The target is a DUF4783 domain-containing protein from Mucilaginibacter.

Target sequence: MKLLCFLFVFSLLAAQPKPADPVEKTLILLKQSSWAELCKAFAPNIDLAIMEDGNTYTKEQATAKTNAFFAKNEPFTVKLIHRVDSNPDYKFAVFVLTGKTGSYRTSCSVRNNNGLLQINELHIEMEKIK

Starting minibinder sequence: QDNPFTNEKPRAVVHFLVMKYYRARRRGLLDTPEEREALLRRYAENMRLLFGDAFTDEDARELGPYVEREAERLERQ

Modelled complex:
């Protein structure tokens, strides 16, 4: 009884709200192939690069290009290989998306914007085999 | 000089900055030294945003020249 009550109290303390982690949210969306939700997180103007095509695009333009890439190349296995997260409000992450068409190094700059994920940069390039 | 950034995490971000700079130059953007300097200054500001004090003043001084050298190398390929 005493140990069970103690563990229950610790469980409640561990359930306290934590600051949103935009890198973890991005990883989850990529792993779940939740492309619509991922694209909803785009900033109104986003630096998007897919292979050789790179520019600052509107959210709508970037959504179209990103959906086209994912539809053509899914499904993927997703691995987070780097994260830079010393700033609680602005983070950088690199993922490898491995699928039947190849492996893609995908990097992004992300932030927590008033509790919501915002993606400001997304860069997808072919992963070099070495 | 070789890559001046010894920490793995800054090096990963700097690759991304090099590719952005290279693509901008290839599209005929950044035609003036002033435009190039302004963009490279914003890169250094973003690195400070990401890394805080781990991105030193020395790192900031080295970033611009490194990005320029690497972008020039890519242009010659």
């Amino acid at each position: 009884m005493k140990l069970l009550c103690f563990l229950f109290v610790f469980s409640l303390l561990a359930a306290q709200p934590k600051p949103a982690d935009p890198v973890e949210k991005t990883l989850i969306l990529l792993k779940q192939s939740s492309w619509a939700e991922l694209c909803k997180a785009f900033a109104p103007n986003i630096d998007l690069a897919i292979m050789e095509d790179g520019n600052t695009y509107t959210k709508e333009q970037a959504t179209a290009k990103t959906n086209a890439f994912f539809a053509k190349n899914e499904p993927f296995t997703v691995k987070l290989i780097h994260r830079v997260d010393s700033n609680p409000d602005y983070k950088f992450a690199v993922f490898v998306l491995t699928g039947k068409t190849g492996s893609y190094r995908t990097s992004c700059s992300v932030r927590n914007n008033n509790g919501l994920l915002q993606i400001n940069e997304l860069h997808i390039e072919m992963e070099k085999i070495k | 000089q070789d890559n001046p950034f010894t920490n793995e995490k800054p090096r990963a971000v700097v690759h991304f900055l090099v590719m952005k700079y290279y693509r901008a130059r290839r599209r005929g953007l950044l035609d003036t030294p002033e435009e190039r300097e302004a963009l490279l200054r914003r890169y250094a500001e973003n690195m400070r945003l990401l890394f805080g004090d781990a991105f030193t003043d020395e790192d900031a001084r080295e970033l611009g020249p490194y990005v320029e050298r690497e972008a020039e190398r890519l242009e010659r390929q």

All structures and outcomes described here are computed predictions, and none has been checked by experiment.

## Mutant 1: position 27

Changing R to F at position 27 is predicted to diminish binding. The arginine, on the binder's first helix, hydrogen-bonds to the backbone of target G54. Phenylalanine cannot donate that bond, which may explain the loss, although the mutant cannot be placed reliably on the target.

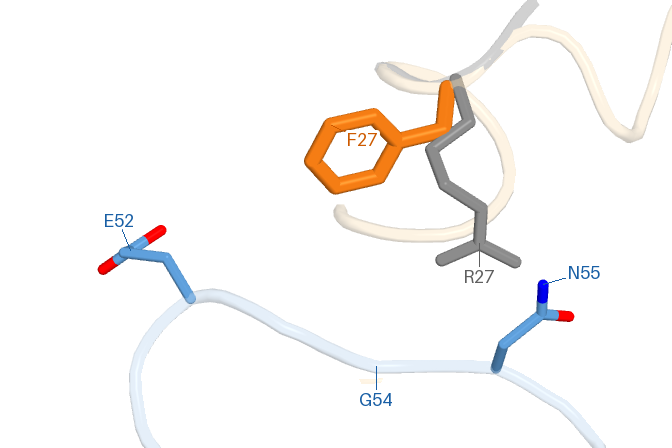
R to F at position 27, laid onto the earlier pose, with the old side chain gray, the new one orange and target E52, G54 and N55 blue. Only one of the repeated predictions is pictured each time, with dashes for its possible hydrogen bonds; a bond that most other predictions lack is treated as absent in the text.

## Mutant 2: position 50

With L to K at position 50, the mutant scores far below the starting design. This second-helix leucine rests against target V84, Y90, K91 and F92, while its backbone hydrogen-bonds to target S86. The new pose is uncertain, but burying a charge in this largely hydrophobic patch is probably costly.

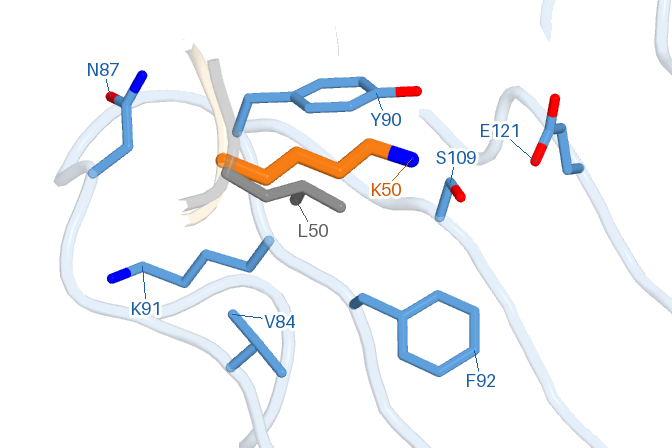
L to K at position 50, laid onto the earlier pose, with target V84, Y90, K91 and F92.

## Mutant 3: positions 26 and 51

Together, R to Y at position 26 and F to A at position 51 are predicted to be very harmful. Binder R26 forms a salt bridge with target E52, and binder F51 lies against target V84. No dependable pose emerges, and the lost charge, the lost hydrophobic bulk or both could be responsible.

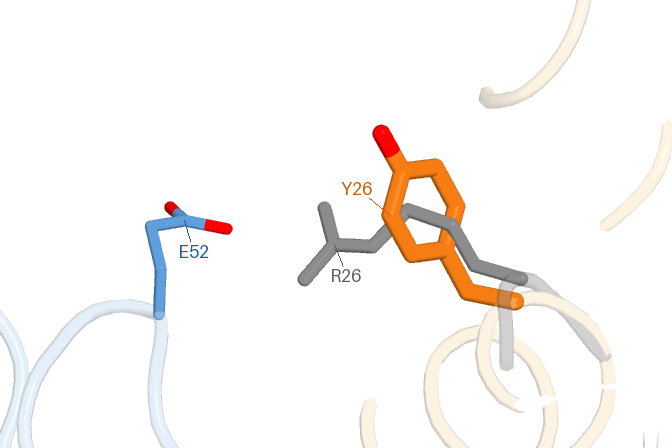
R to Y at position 26, laid onto the earlier pose, with target E52.

## Mutant 4: positions 26 and 50

A mutant with R to N at position 26 and L to S at position 50 is predicted to bind much more weakly. Asparagine lacks the charge to pair with target E52, and serine offers little nonpolar surface to target V84, Y90 and F92. The binding geometry is unresolved, and this mutant does not separate the two effects.

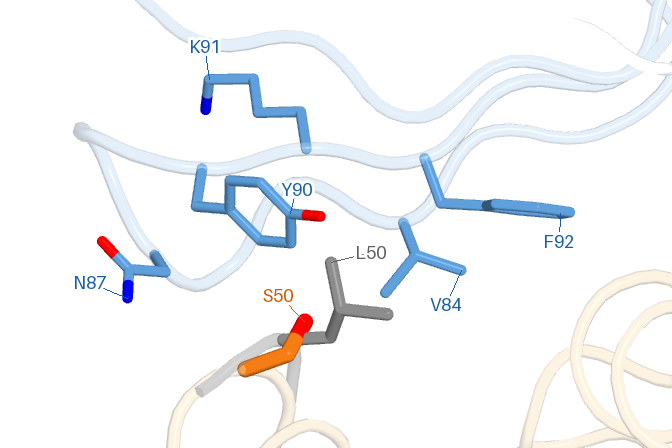
L to S at position 50, laid onto the earlier pose, with target V84, Y90 and F92.

## Mutant 5: position 50

The edit L to R at position 50 is predicted to diminish binding sharply. The model cannot settle on a placement for this mutant. Like lysine, arginine has a long aliphatic stem, but its charged tip probably suits the patch around target V84 and F92 much less than leucine does.

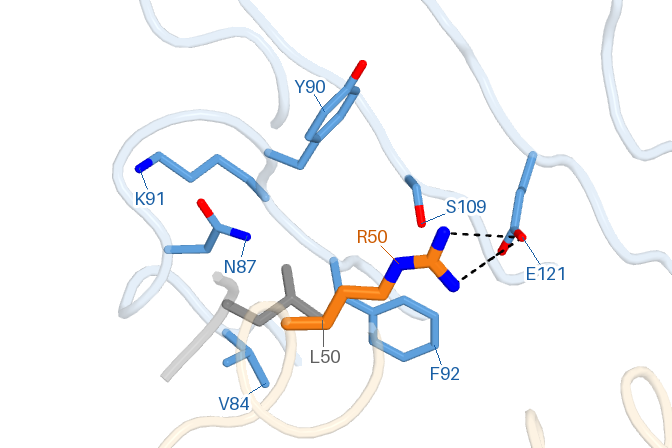
L to R at position 50, with target V84, Y90, K91 and F92.

## Mutant 6: position 49

With L to F at position 49, the binder scores below the starting design. The leucine leans on target Y90, and its backbone hydrogen-bonds to target N87. A larger, rigid ring may fit this loop less well despite being hydrophobic, though the new contacts cannot be assigned reliably.

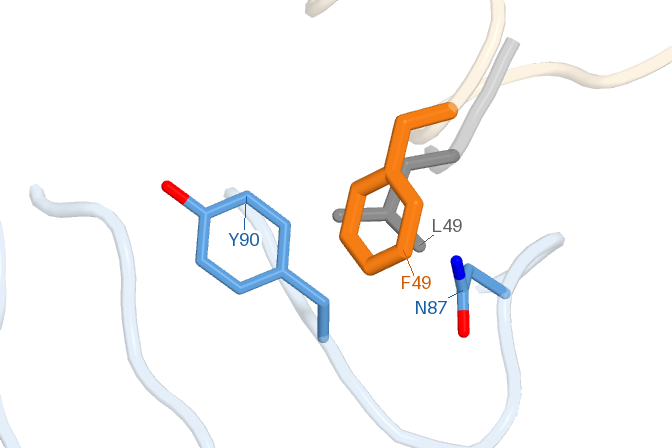
L to F at position 49, with target N87 and Y90.

## Mutant 7: position 8

Changing E to D at position 8 is predicted to be harmless, leaving binding about the same. Glutamate lies against target H82, whereas the shorter aspartate only grazes it, suggesting that this contact contributes little. The starting design remains the best design so far.

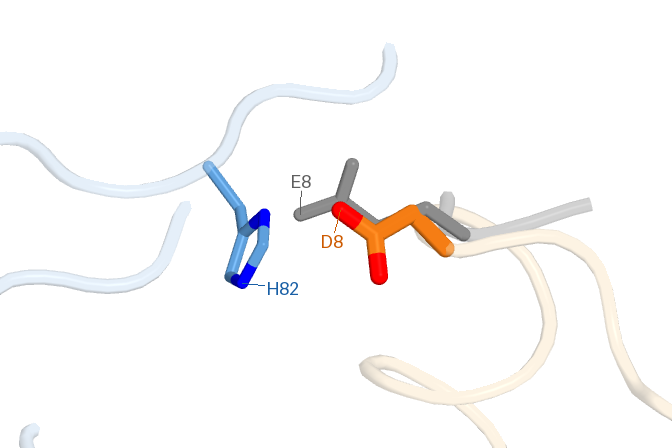
E to D at position 8, with target H82.

## Mutant 8: positions 23 and 27

Combining R to Y at position 23 with R to Y at position 27 is predicted to weaken binding greatly. Binder R23 hydrogen-bonds to target H123 and the backbone of target M51, and binder R27 to the backbone of target G54. Tyrosines may lack the flexible reach these bonds need, but the pose is unreliable and the role of position 23 is not isolated.

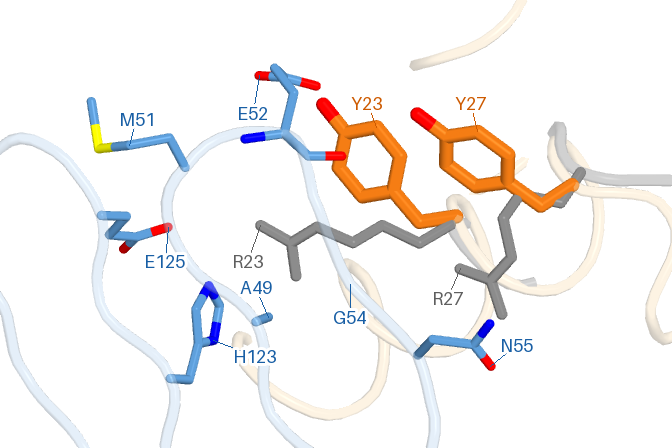
R to Y at positions 23 and 27, laid onto the earlier pose, with target M51, G54 and H123.

## Mutant 9: position 50

On its own, L to S at position 50 scores far below the starting design. No trustworthy pose is found. Because serine is uncharged, the result suggests that losing leucine's hydrophobic contact with target V84, Y90 and F92 is damaging even when no charge is introduced.

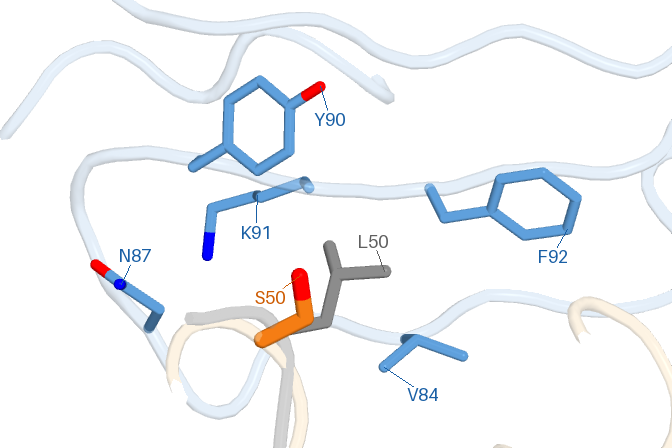
L to S at position 50, laid onto the earlier pose, with target V84, N87, Y90, K91 and F92.

## Mutant 10: position 8

The edit E to P at position 8 is predicted to boost binding greatly. Proline makes only glancing contact with target H82, where glutamate rested. Elsewhere, binder R27 moves its hydrogen bond from the backbone of target G54 to target N55.

Aspartate also loosens the H82 contact without any benefit, so local contacts do not explain the gain. Proline may instead stiffen the backbone near the start of the first helix. This mutant becomes the best design so far, and P8 is carried forward.

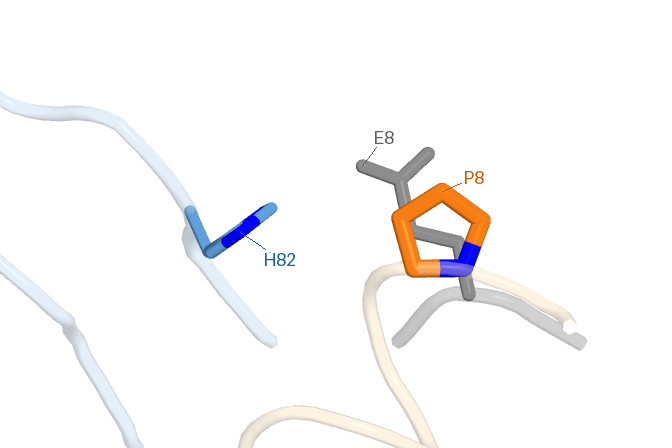
E to P at position 8, with target H82.

## Mutant 11: positions 12 and 51

A mutant carrying A to E at position 12 and F to D at position 51 scores below the best design so far. Binder E12 keeps alanine's contact with target H82 and also reaches target V94. Binder D51 trades contact with target V84 for a hydrogen bond to target S86.

Binder P10 now meets target H82, but binder K9 loses its contact with target V84 and its hydrogen bond to the backbone of target R83. The losses around V84 may outweigh the additions, though neither edit can be singled out.

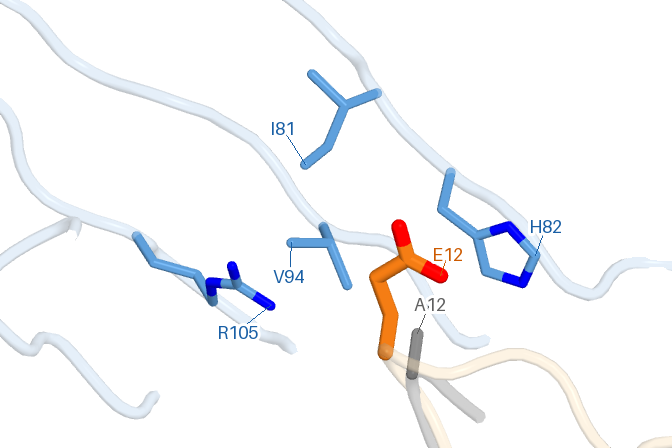
A to E at position 12, with target I81, H82, V94 and R105.

## Mutant 12: position 26

Changing R to H at position 26 is predicted to be very harmful. The salt bridge to target E52 disappears, and the shorter, mostly neutral histidine finds no lasting partner. This points to the charge pair as an important anchor.

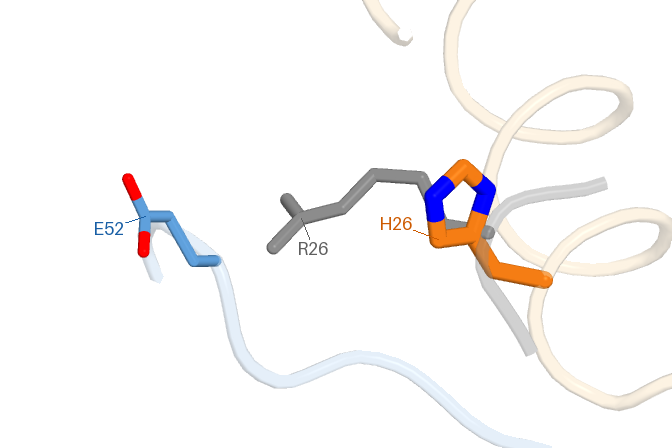
R to H at position 26, with target E52.

## Mutant 13: position 9

With K to P at position 9, the binder is predicted to bind more weakly. Lysine lies along target R83 and V84 and hydrogen-bonds to the R83 backbone, whereas proline does not engage the target consistently.

Binder R27 exchanges its hydrogen bond to target N55 for a salt bridge with target D53, binder R23 pairs with target E125, and binder P10 meets target H82. These changes apparently fail to replace lysine's contribution.

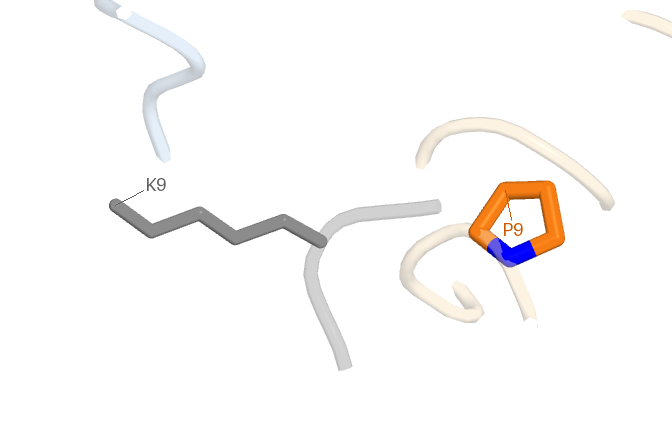
K to P at position 9, with the old binder laid onto the new pose.

## Mutant 14: position 27

The edit R to L at position 27 is predicted to diminish binding severely. In the best design so far, this arginine rests against target N55 and hydrogen-bonds to it. The mutant's placement is uncertain, but leucine, like phenylalanine, probably leaves this polar edge of the target without a hydrogen-bond donor.

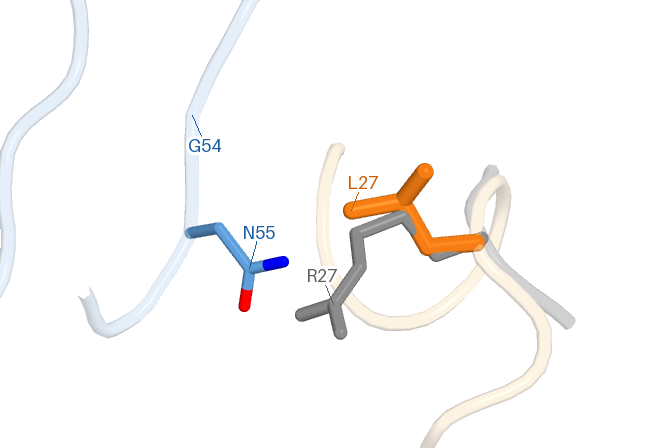
R to L at position 27, laid onto the earlier pose, with target G54 and N55.

## Mutant 15: position 39

Changing L to A at position 39 is predicted to be helpful. Neither residue at this second-helix position makes persistent contact with the target, although binder R23 gains a salt bridge with target E125. The effect is presumably indirect, perhaps through a shift in how the helices fit together. A39 joins P8 in the best design so far.

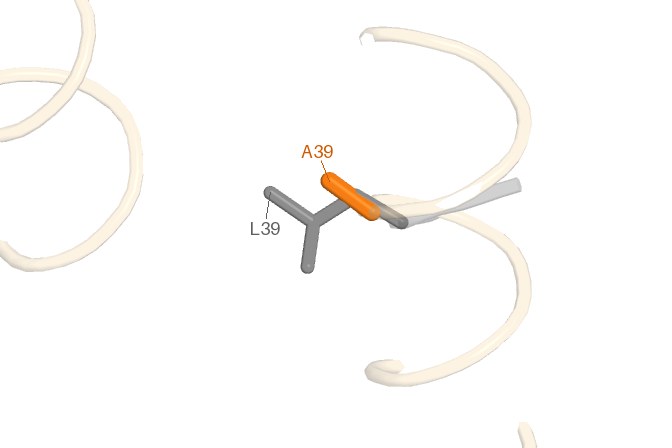
L to A at position 39, with no target residue close enough to be drawn.

## Mutant 16: positions 16 and 75

A mutant with F to H at position 16 and E to L at position 75 is predicted to bind more tightly. Histidine keeps the ring's contacts with target F92, E121 and H123 and adds hydrogen bonds to target S107, E121 and H123. Meanwhile, binder R23 loses its hydrogen bond to target H123 and its salt bridge with target E125.

Position 75, on the third helix, has no regular target partner before or after. A polar ring plausibly suits the partly polar strand surface facing position 16, but neither edit is tested alone. Both are carried into the best design so far.

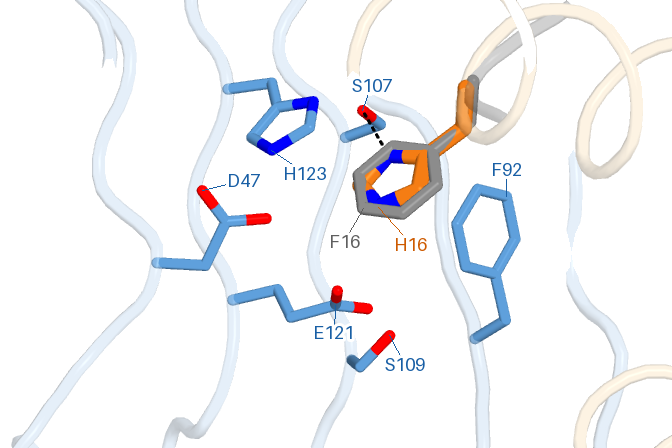
F to H at position 16, with target F92, S107, E121 and H123.

## Mutant 17: position 9

With K to Y at position 9, the mutant scores far below the best design so far. Tyrosine keeps none of lysine's contacts with target R83 and V84. Binder A12 also leaves target H82, and binder R27 loses its hydrogen bond to target N55.

Binder P10, K20 and R23 gain interactions with target H82, D47 and E125, respectively, apparently without compensating. As with proline, the likely deficit is a flexible side chain that can bond to the target backbone.

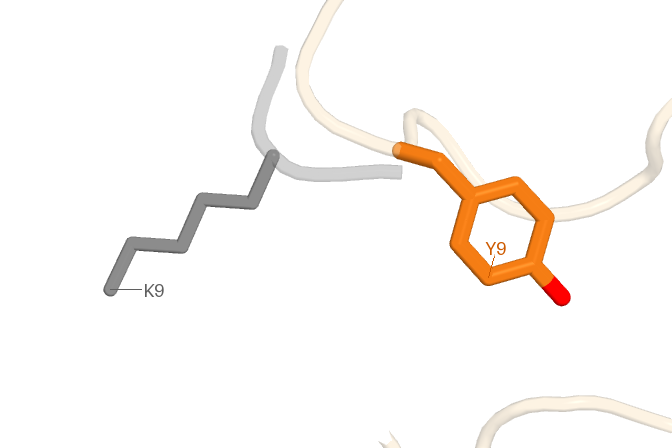
K to Y at position 9, with the old binder laid onto the new pose.

## Mutant 18: positions 9 and 26

Pairing K to L at position 9 with R to P at position 26 is predicted to be very harmful. Leucine gives up lysine's hold on target R83 and V84. Proline loses arginine's salt bridge with target E52 and its hydrogen bond to that residue's backbone, and it may also distort the helix.

Binder H16 loses its hydrogen bond to target H123, and binder R27 separates from target N55. New contacts from binder K20 and R23 to target H123, and from R23 to target E125, seem insufficient to offset this. Each edit's share is unknown, and neither is kept.

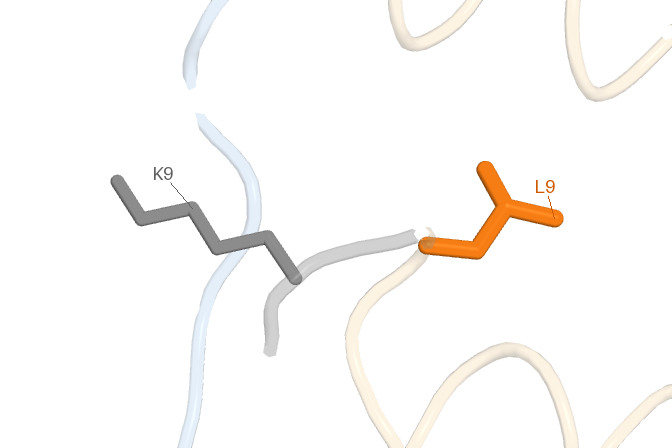
K to L at position 9, with the old binder laid onto the new pose.

## Final design

The best design overall is mutant 16, which scores far above the starting design. It carries E to P at position 8, F to H at position 16, L to A at position 39 and E to L at position 75, and its interface is modelled with confidence.

Final sequence: QDNPFTNPKPRAVVHHLVMKYYRARRRGLLDTPEEREAALRRYAENMRLLFGDAFTDEDARELGPYVEREAERLLRQ

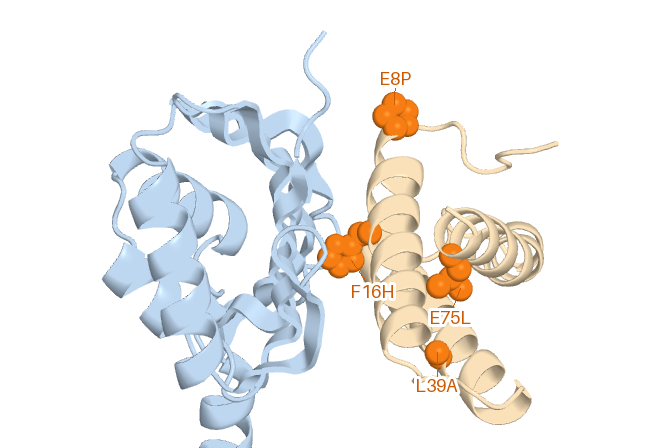
The final complex, with the target pale blue, the binder pale orange and the side chains that differ from the start as orange spheres.

## What this target wants from a binder

The predictions favor long, positively charged hydrogen-bond donors along the binder's first helix: K9 for target R83 and V84, R26 for target E52, and R27 for target N55. Between them, binder H16 offers a polar ring to target S107, E121 and H123, though its benefit is seen only together with L75.

Other first-helix contacts are modelled but not tested individually. Binder A12 and V13 rest on target H82 and F92, respectively, and binder K20 pairs with target D47 and E121. Binder H15, Y22 and R23 hydrogen-bond to target E125, E52 and the M51 backbone, in that order.

On the second helix, the predictions favor hydrophobic side chains against target V84, Y90 and F92. The evidence is clearest for binder L50, while leucine is preferred to phenylalanine at position 49, and support for F51 comes only from paired edits. P8 and A39 are also favored despite little or no direct contact.

The predictions argue against charged or small polar residues at binder position 50, nonpolar residues at position 27, and replacements that remove the reach and charge of K9 or R26.